# Mutating a minibinder against an Okeania metallopeptidase domain

The target is a peptidase metallopeptidase domain-containing protein from an unclassified Okeania.

Target sequence: MYDILSGYTWDDIGVTYGFNTNVPIEMREKFHKAADDITGKTRLTLTESPTPDIFIGFADTQGFLALAHYPGEFLISGDIFLSPELLQQPERYQDFVVIHEFGHALGLGHTDRQDSVMTDNLTGMGVEQMSTQLTPLDTWAIETSYRDIVG

Starting binder sequence: KKLIFFFKKVVVDIIFKKNLALFYEFIDVDEIFEEFQKRGYDDVDRDELAELLKEYIDSLLNGAKSSLMR

The predicted pose of the binder on its target:
Amino acid sequence: MYDILSGYTWDDIGVTYGFNTNVPIEMREKFHKAADDITGKTRLTLTESPTPDIFIGFADTQGFLALAHYPGEFLISGDIFLSPELLQQPERYQDFVVIHEFGHALGLGHTDRQDSVMTDNLTGMGVEQMSTQLTPLDTWAIETSYRDIVG
Amino acid sequence: KKLIFFFKKVVVDIIFKKNLALFYEFIDVDEIFEEFQKRGYDDVDRDELAELLKEYIDSLLNGAKSSLMR
């Protein structure tokens, strides 16, 4: 739970993502922004593909705003599912959730540190304090996880 | 790879249309096959879809996952 390094990774630094038809354009734009941030700060390259590694869809997430699967060899591995209720949240919270779920789909676990997009500790945090871009800890975690992965 | 992606789209659309939970739903392979036919994808037979559905359900049950609480 408090290990941001899950041990799961893709076997390539070029990782692709894509959307089910039911994901509206405004949500897709948020994922593009997050992908650009990750691409710009790490050795990973996240690009959109019609046959993606990371499949993103709206679904009934059973009370969560979102959920994601770690990288792996299962059909579901890397996939991100979002509740339609996410669209009812403040814009910054939506941005936080988006990059948080990308983090999971890239192999990052939770941390209780609030200076991370992977925090599960929102105690005393207002929406304006939520991280919506990779922080130094997040960047370190991705680079550490993918240190030995060849592109 | 195109088959897996098309399969995921069909399954997610069926689940979403029926307002079903991802983790506790029993999806009828006949329903998937009918939707494949409806969408004009005729390169797969029913047995192939049944195997994919079994593999997908297994992946839902066994895959490592994380979620954002609340």

All structures, and all verdicts on whether binding rises, falls or holds, are computed rather than measured.

## Step 1: E51T, A64P and S67P

The binder receives E51T in helix 3, plus A64P and S67P in its C-terminal tail. The starting design cannot be placed reliably on the target, so the old contacts are unknown. When binding is assessed, the variant is predicted to bind more strongly than the start, and it becomes the template for further mutations.

P64 rests against target Y8, Y70 and F74, with a backbone hydrogen bond to Y70, while P67 meets target Y70, H104 and H110. T51 makes no lasting contact. Proline restricts the backbone and may hold the tail in a binding shape, although no mutation can be credited individually.

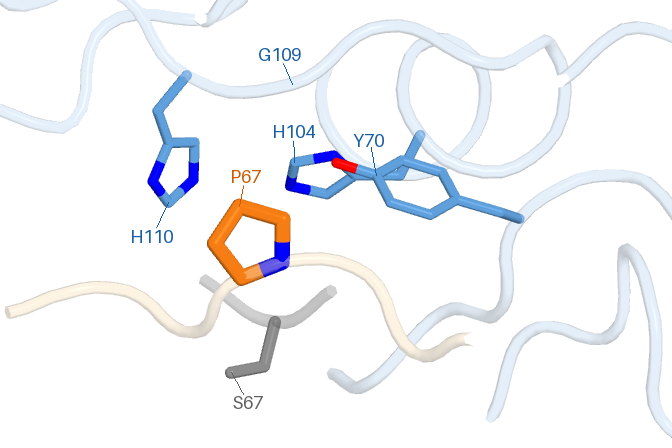
S67P near target Y70, H104 and H110, with the old binder laid onto the new pose, the old side chain gray, the new one orange and target residues blue. Only one of the repeated predictions is pictured each time, with dashes for its possible hydrogen bonds; only those that persist from model to model count as bonds in the text.

## Step 2: K8Y, K9G and F16Y

These mutations fall in helix 1. K8 touches target F55, hydrogen-bonds to the L75 backbone and forms a salt bridge with D79. K9 lies against target N20 and F55, and F16 against target F58 and P84. Introduced together, the mutations are predicted to impair binding severely, and the template stays.

The variant has no dependable placement. Tyrosine cannot keep the salt bridge and glycine tends to destabilize helices, so either could contribute.

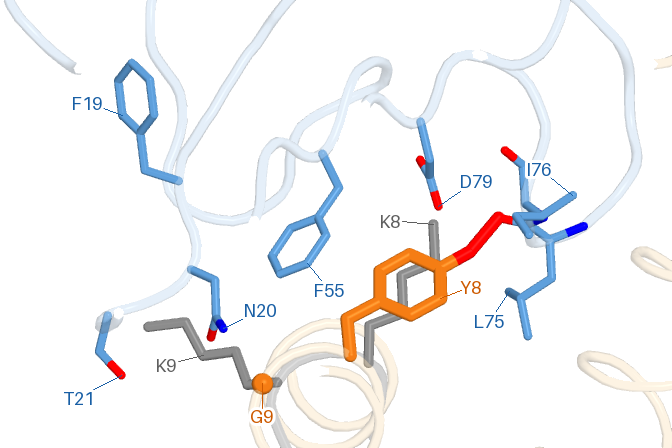
K8Y and K9G beside target N20, F55, L75 and D79.

## Step 3: S59A

S59, in helix 3, sits against target F74, L75 and I76 and hydrogen-bonds to the I76 backbone. Judged against the template, S59A confers diminished predicted binding and is dropped.

The binder's position becomes uncertain. Alanine is serine without the hydroxyl, which suggests that the hydrogen bond helps fasten helix 3 to this target loop.

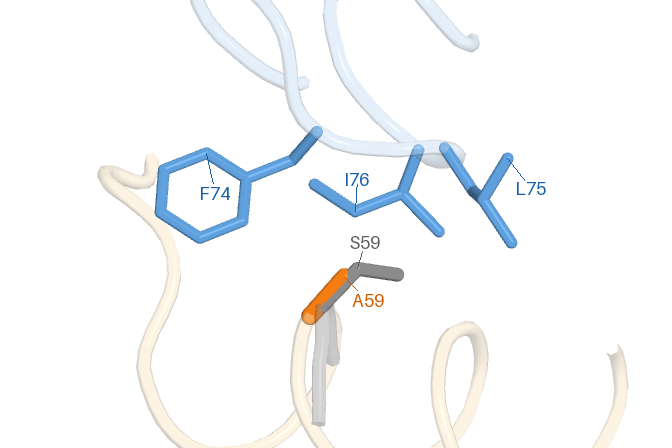
S59A beside target F74, L75 and I76.

## Step 4: F16W, L52H and P64Q

F16 contacts target F58 and P84, L52 in helix 3 grazes target L75, and P64 nestles among target Y8, Y70 and F74. Assessed for binding, the variant is expected to bind far less strongly than the template and is set aside.

No clear binding mode emerges. Glutamine lacks proline's rigid ring, though tryptophan's bulk or histidine's polarity could also be responsible.

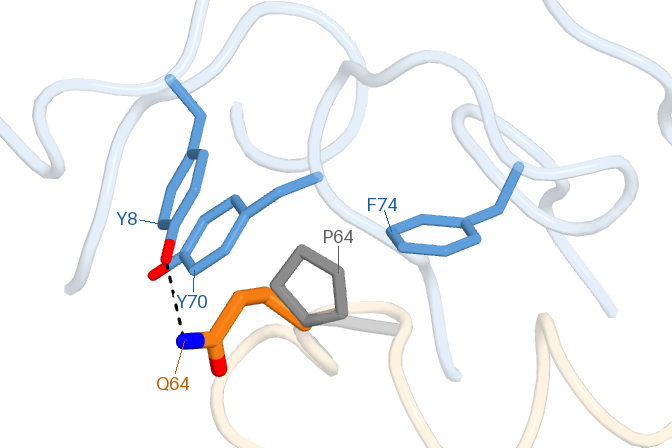
P64Q among target Y8, Y70 and F74.

## Step 5: K65V

K65, in the tail, only brushes target A68, H69 and Y70. When introduced into this binder, K65V has little effect on predicted binding, so the template is unchanged.

Valine settles against target H69, while binder L22 loses contact with target A59 and binder P67 with target H104. The gain and losses may cancel.

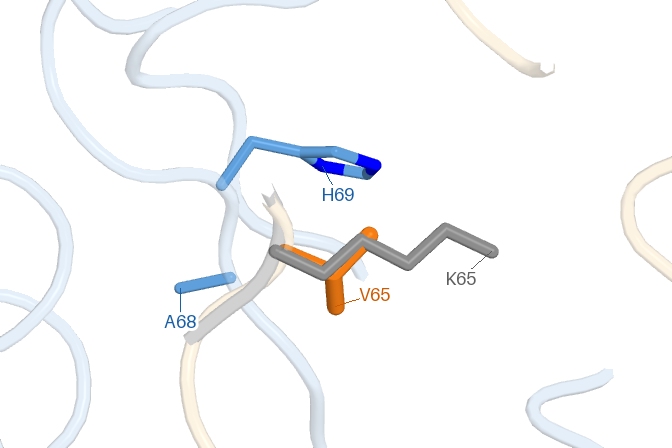
K65V next to target A68 and H69.

## Step 6: D13Y, L20I and P64V

D13 in helix 1 hydrogen-bonds to target N20, L20 in the following loop skims target D60, and P64 touches target Y8, Y70 and F74. Relative to the template, the combination confers greatly diminished modelled binding and is discarded.

The new contacts cannot be read reliably. Another large loss involving P64 hints that its ring matters, but removing the D13 carboxylate is also a plausible cause.

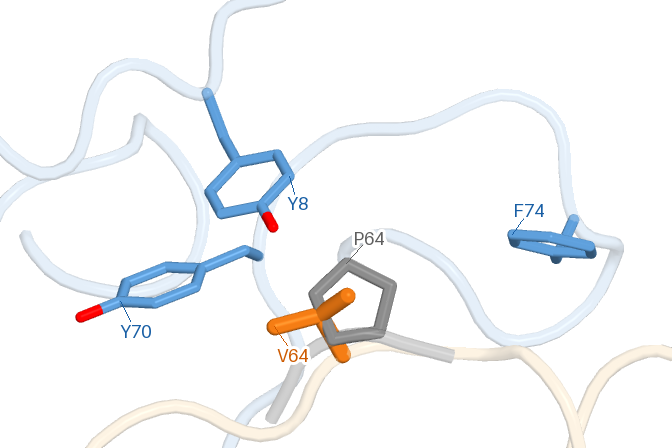
P64V among target Y8, Y70 and F74.

## Step 7: L22V, L52H and R70A

L22, in the loop after helix 1, leans on target A59 and F81. L52 just reaches target L75, and the terminal R70 has no consistent partner. On assessment, this variant is predicted to bind less strongly than the template and is not kept.

Its placement is unresolved. Valine may be too short to replace leucine, or histidine may disturb helix 3.

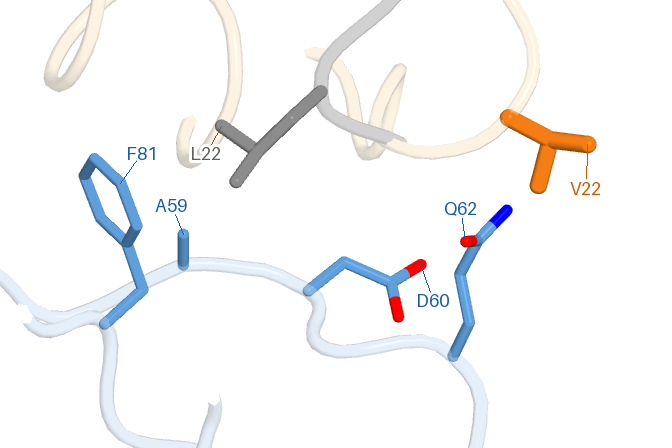
L22V near target A59, D60 and F81, with the variant laid onto the earlier design's pose.

## Step 8: K2N, D13N and S66I

K2, early in helix 1, grazes target T51, and D13 hydrogen-bonds to target N20. In the tail, S66 touches target Y70 and H104 and bonds to the A68 backbone through both its backbone and its hydroxyl. Once introduced, these mutations impair computed binding, and the template stands.

The variant finds no well-defined position. Isoleucine removes the hydroxyl and may crowd the backbone pairing, though its effect cannot be separated from the others.

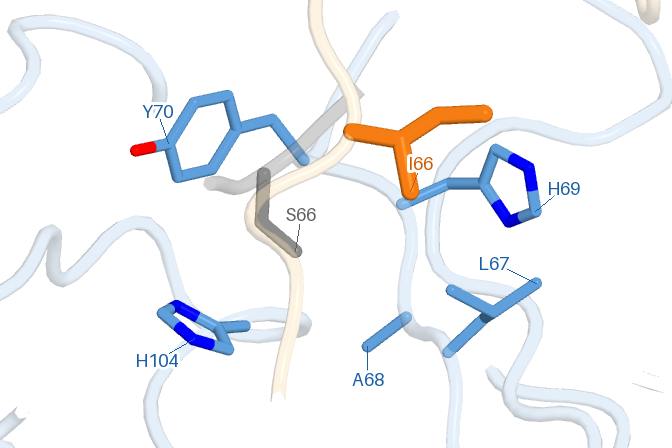
S66I beside target A68, Y70 and H104.

## Step 9: L22I

Binder L22 lies against target A59 and F81. Compared with the template, L22I confers essentially no change in predicted binding, and leucine stays.

Isoleucine keeps both contacts, probably because it offers a hydrophobic side chain of the same size.

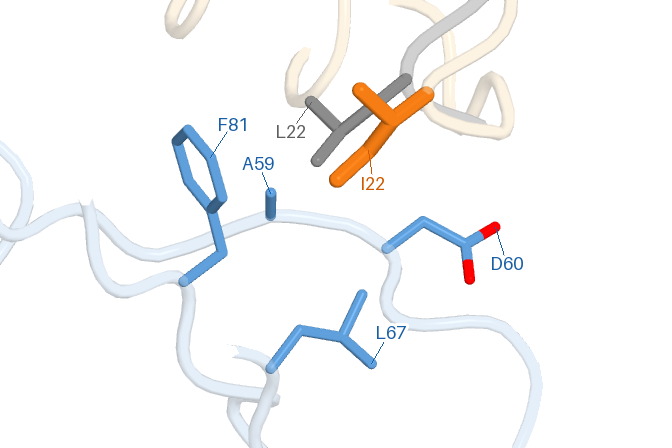
L22I near target A59, D60, L67 and F81.

## Step 10: V12L, Y56I and P67A

V12 in helix 1 meets target F55 and F81, Y56 in helix 3 meets target L75 and I76, and P67 meets target Y70, H104 and H110. With binding assessed, the variant is predicted to be much weaker than the template and is dropped.

There is no reliable complex to inspect. Separate contact patches change at once, so crowding at position 12, lost surface at 56 and a looser tail are all possible causes.

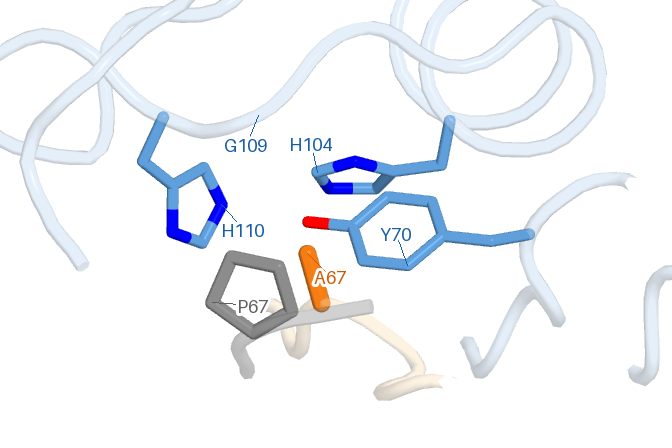
P67A beside target Y70, H104 and H110.

## Step 11: R70E

R70 ends the binder and holds no persistent target contact. Placed in this binder, R70E leaves expected binding about the same and is not adopted.

Glutamate likewise finds no steady partner, which may explain why the charge reversal is tolerated. Binder L22 loses contact with target A59 and F81 at no evident cost.

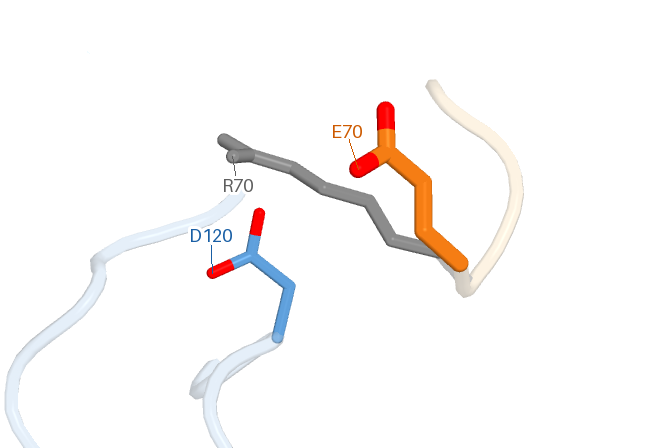
R70E with target D120.

## Step 12: L20E

The loop residue L20 makes only glancing contact with target D60. Judged against the template, L20E confers no appreciable change in modelled binding, so leucine remains.

Glutamate touches D60 just as lightly, perhaps too lightly for the like charges to matter.

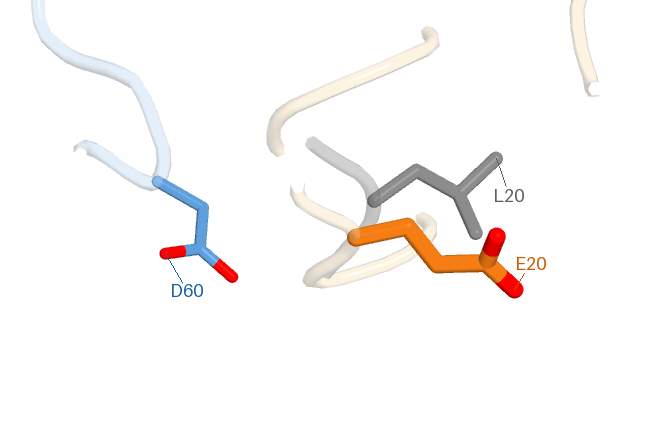
L20E near target D60.

## Step 13: L68V

L68, in the tail, rests on target F64 and L67. When its binding is assessed, the L68V variant is predicted to bind about as strongly as the template, which is retained.

Valine reaches the same residues, so a smaller hydrophobic group seems sufficient. Elsewhere, binder A21 parts from target Q62, and binder L22 from target A59 and F81.

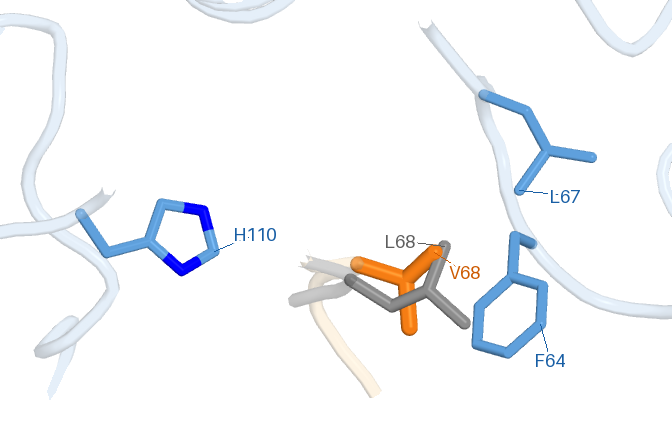
L68V beside target F64 and L67.

## Step 14: K9Q, G63A and K65V

K9 lies against target N20 and F55. G63, just past helix 3, skims target F74, and K65 brushes target A68, H69 and Y70. Introduced together, the mutations improve predicted binding, and all three enter the template.

Q9 keeps lysine's contacts and adds a hydrogen bond to the target F19 backbone. A63 sits against target F74, and V65 against target H69. Binder F5 loses target T51, and binder L22 loses target A59. Since K65V alone was neutral, the glutamine amide or alanine methyl is a likelier source of the gain, but neither is tested alone.

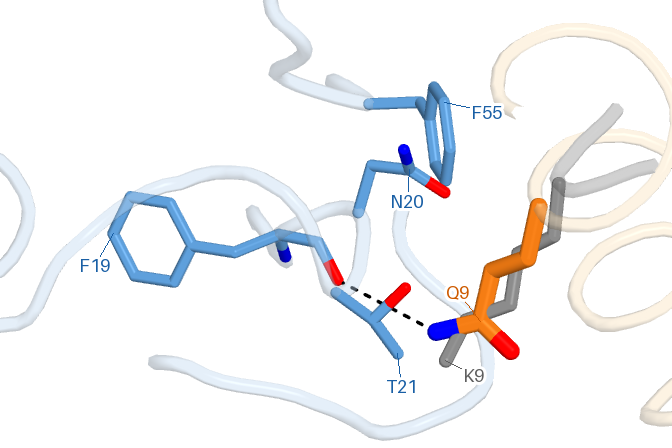
K9Q beside target F19, N20 and F55.

## Step 15: Y56W

Y56 in helix 3 lies over target L75 and I76. Measured only by prediction against the template, Y56W confers improved binding and is carried forward.

Tryptophan contacts the same pair, and its larger ring system may cover these hydrophobic residues more fully. Shifts elsewhere could also contribute: binder K1 reaches target T51, and binder L22 regains target A59 and forms a backbone hydrogen bond with D60. Binder L60, however, loses target I76.

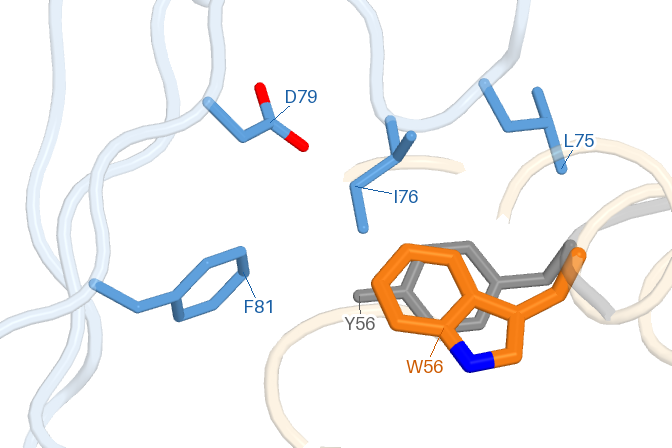
Y56W near target L75, I76, D79 and F81.

## Step 16: L22I

In the current template, L22 touches target A59, L67 and F81 and pairs its backbone with that of D60. Assessed in this background, the L22I variant is predicted to bind more strongly and becomes the template.

Isoleucine keeps all these contacts except L67, so local contacts do not explain the gain. Farther away, binder K2 gains target P50 and binder F7 and K8 gain target L75, while binder E55 loses it. Helix 1 may be seated better. The same mutation was neutral in step 9, so its value appears to depend on the mutations adopted since.

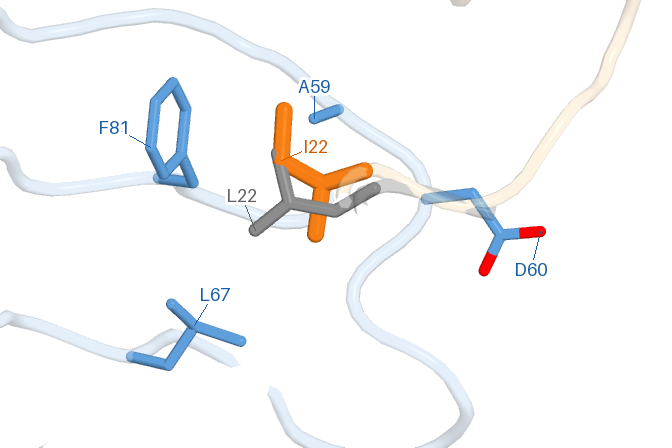
L22I beside target A59, D60, L67 and F81.

## Step 17: F23L

F23, in the same binder loop, rests against target L67. When introduced, F23L is predicted to impair binding, and phenylalanine stays.

Leucine loses L67 and only grazes target I76. The contacts just gained by binder K2, F7 and K8 disappear, and binder E55 returns to target L75. The aromatic ring may therefore help position helix 1 as well as touching the target itself.

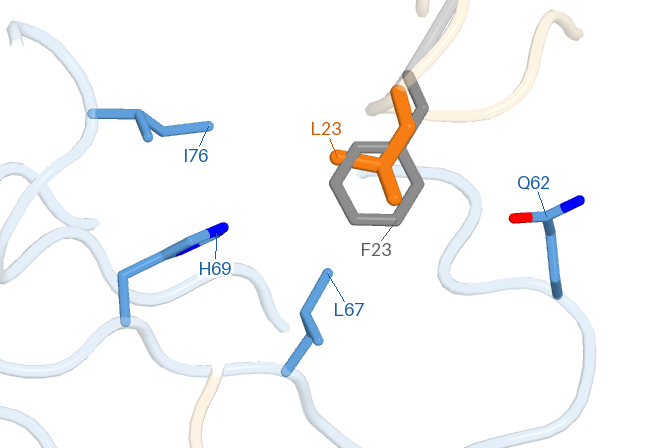
F23L near target Q62, L67, H69 and I76.

## The final design

The best design comes from step 16 and carries K9Q, L22I, E51T, Y56W, G63A, A64P, K65V and S67P. Its predicted binding is far better than the start's, and its interface is modelled with confidence.

Final binder sequence: KKLIFFFKQVVVDIIFKKNLAIFYEFIDVDEIFEEFQKRGYDDVDRDELATLLKEWIDSLLNAPVSPLMR

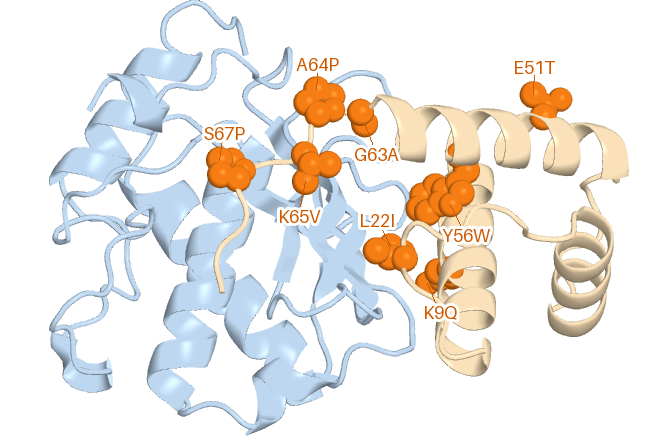
The whole final complex, with the target pale blue, the binder pale orange and side chains that differ from the start as orange spheres.

## What this target wants from a binder

The predictions favor a tail that pairs its backbone with target A68 and Y70. Prolines at binder positions 64 and 67 lie against the target's aromatic and histidine rings, and a small hydrogen-bonding serine sits at 66. Every variant replacing one of these fares worse, although each carries other mutations too.

Against the target loop from F74 to I76, the predictions favor a large aromatic at binder position 56 and a serine hydroxyl at 59. In the binder loop after helix 1, they favor phenylalanine at 23 and, in the later background, isoleucine at 22. Single mutations support each of these preferences.

On less direct evidence, helix 1 is suited by hydrophobic V12 and F16 facing target F55, F81 and F58, a positive K8 opposite target D79, and hydrogen-bonding Q9 and D13 near target F19 and N20. Alanine at binder position 63 may add useful contact with target F74.

Binder positions 20, 65, 68 and 70 tolerate the single substitutions tried. The changes to avoid, by these predictions, are removing the S59 hydroxyl, trading the F23 ring for leucine and, probably, disturbing the tail's prolines or S66.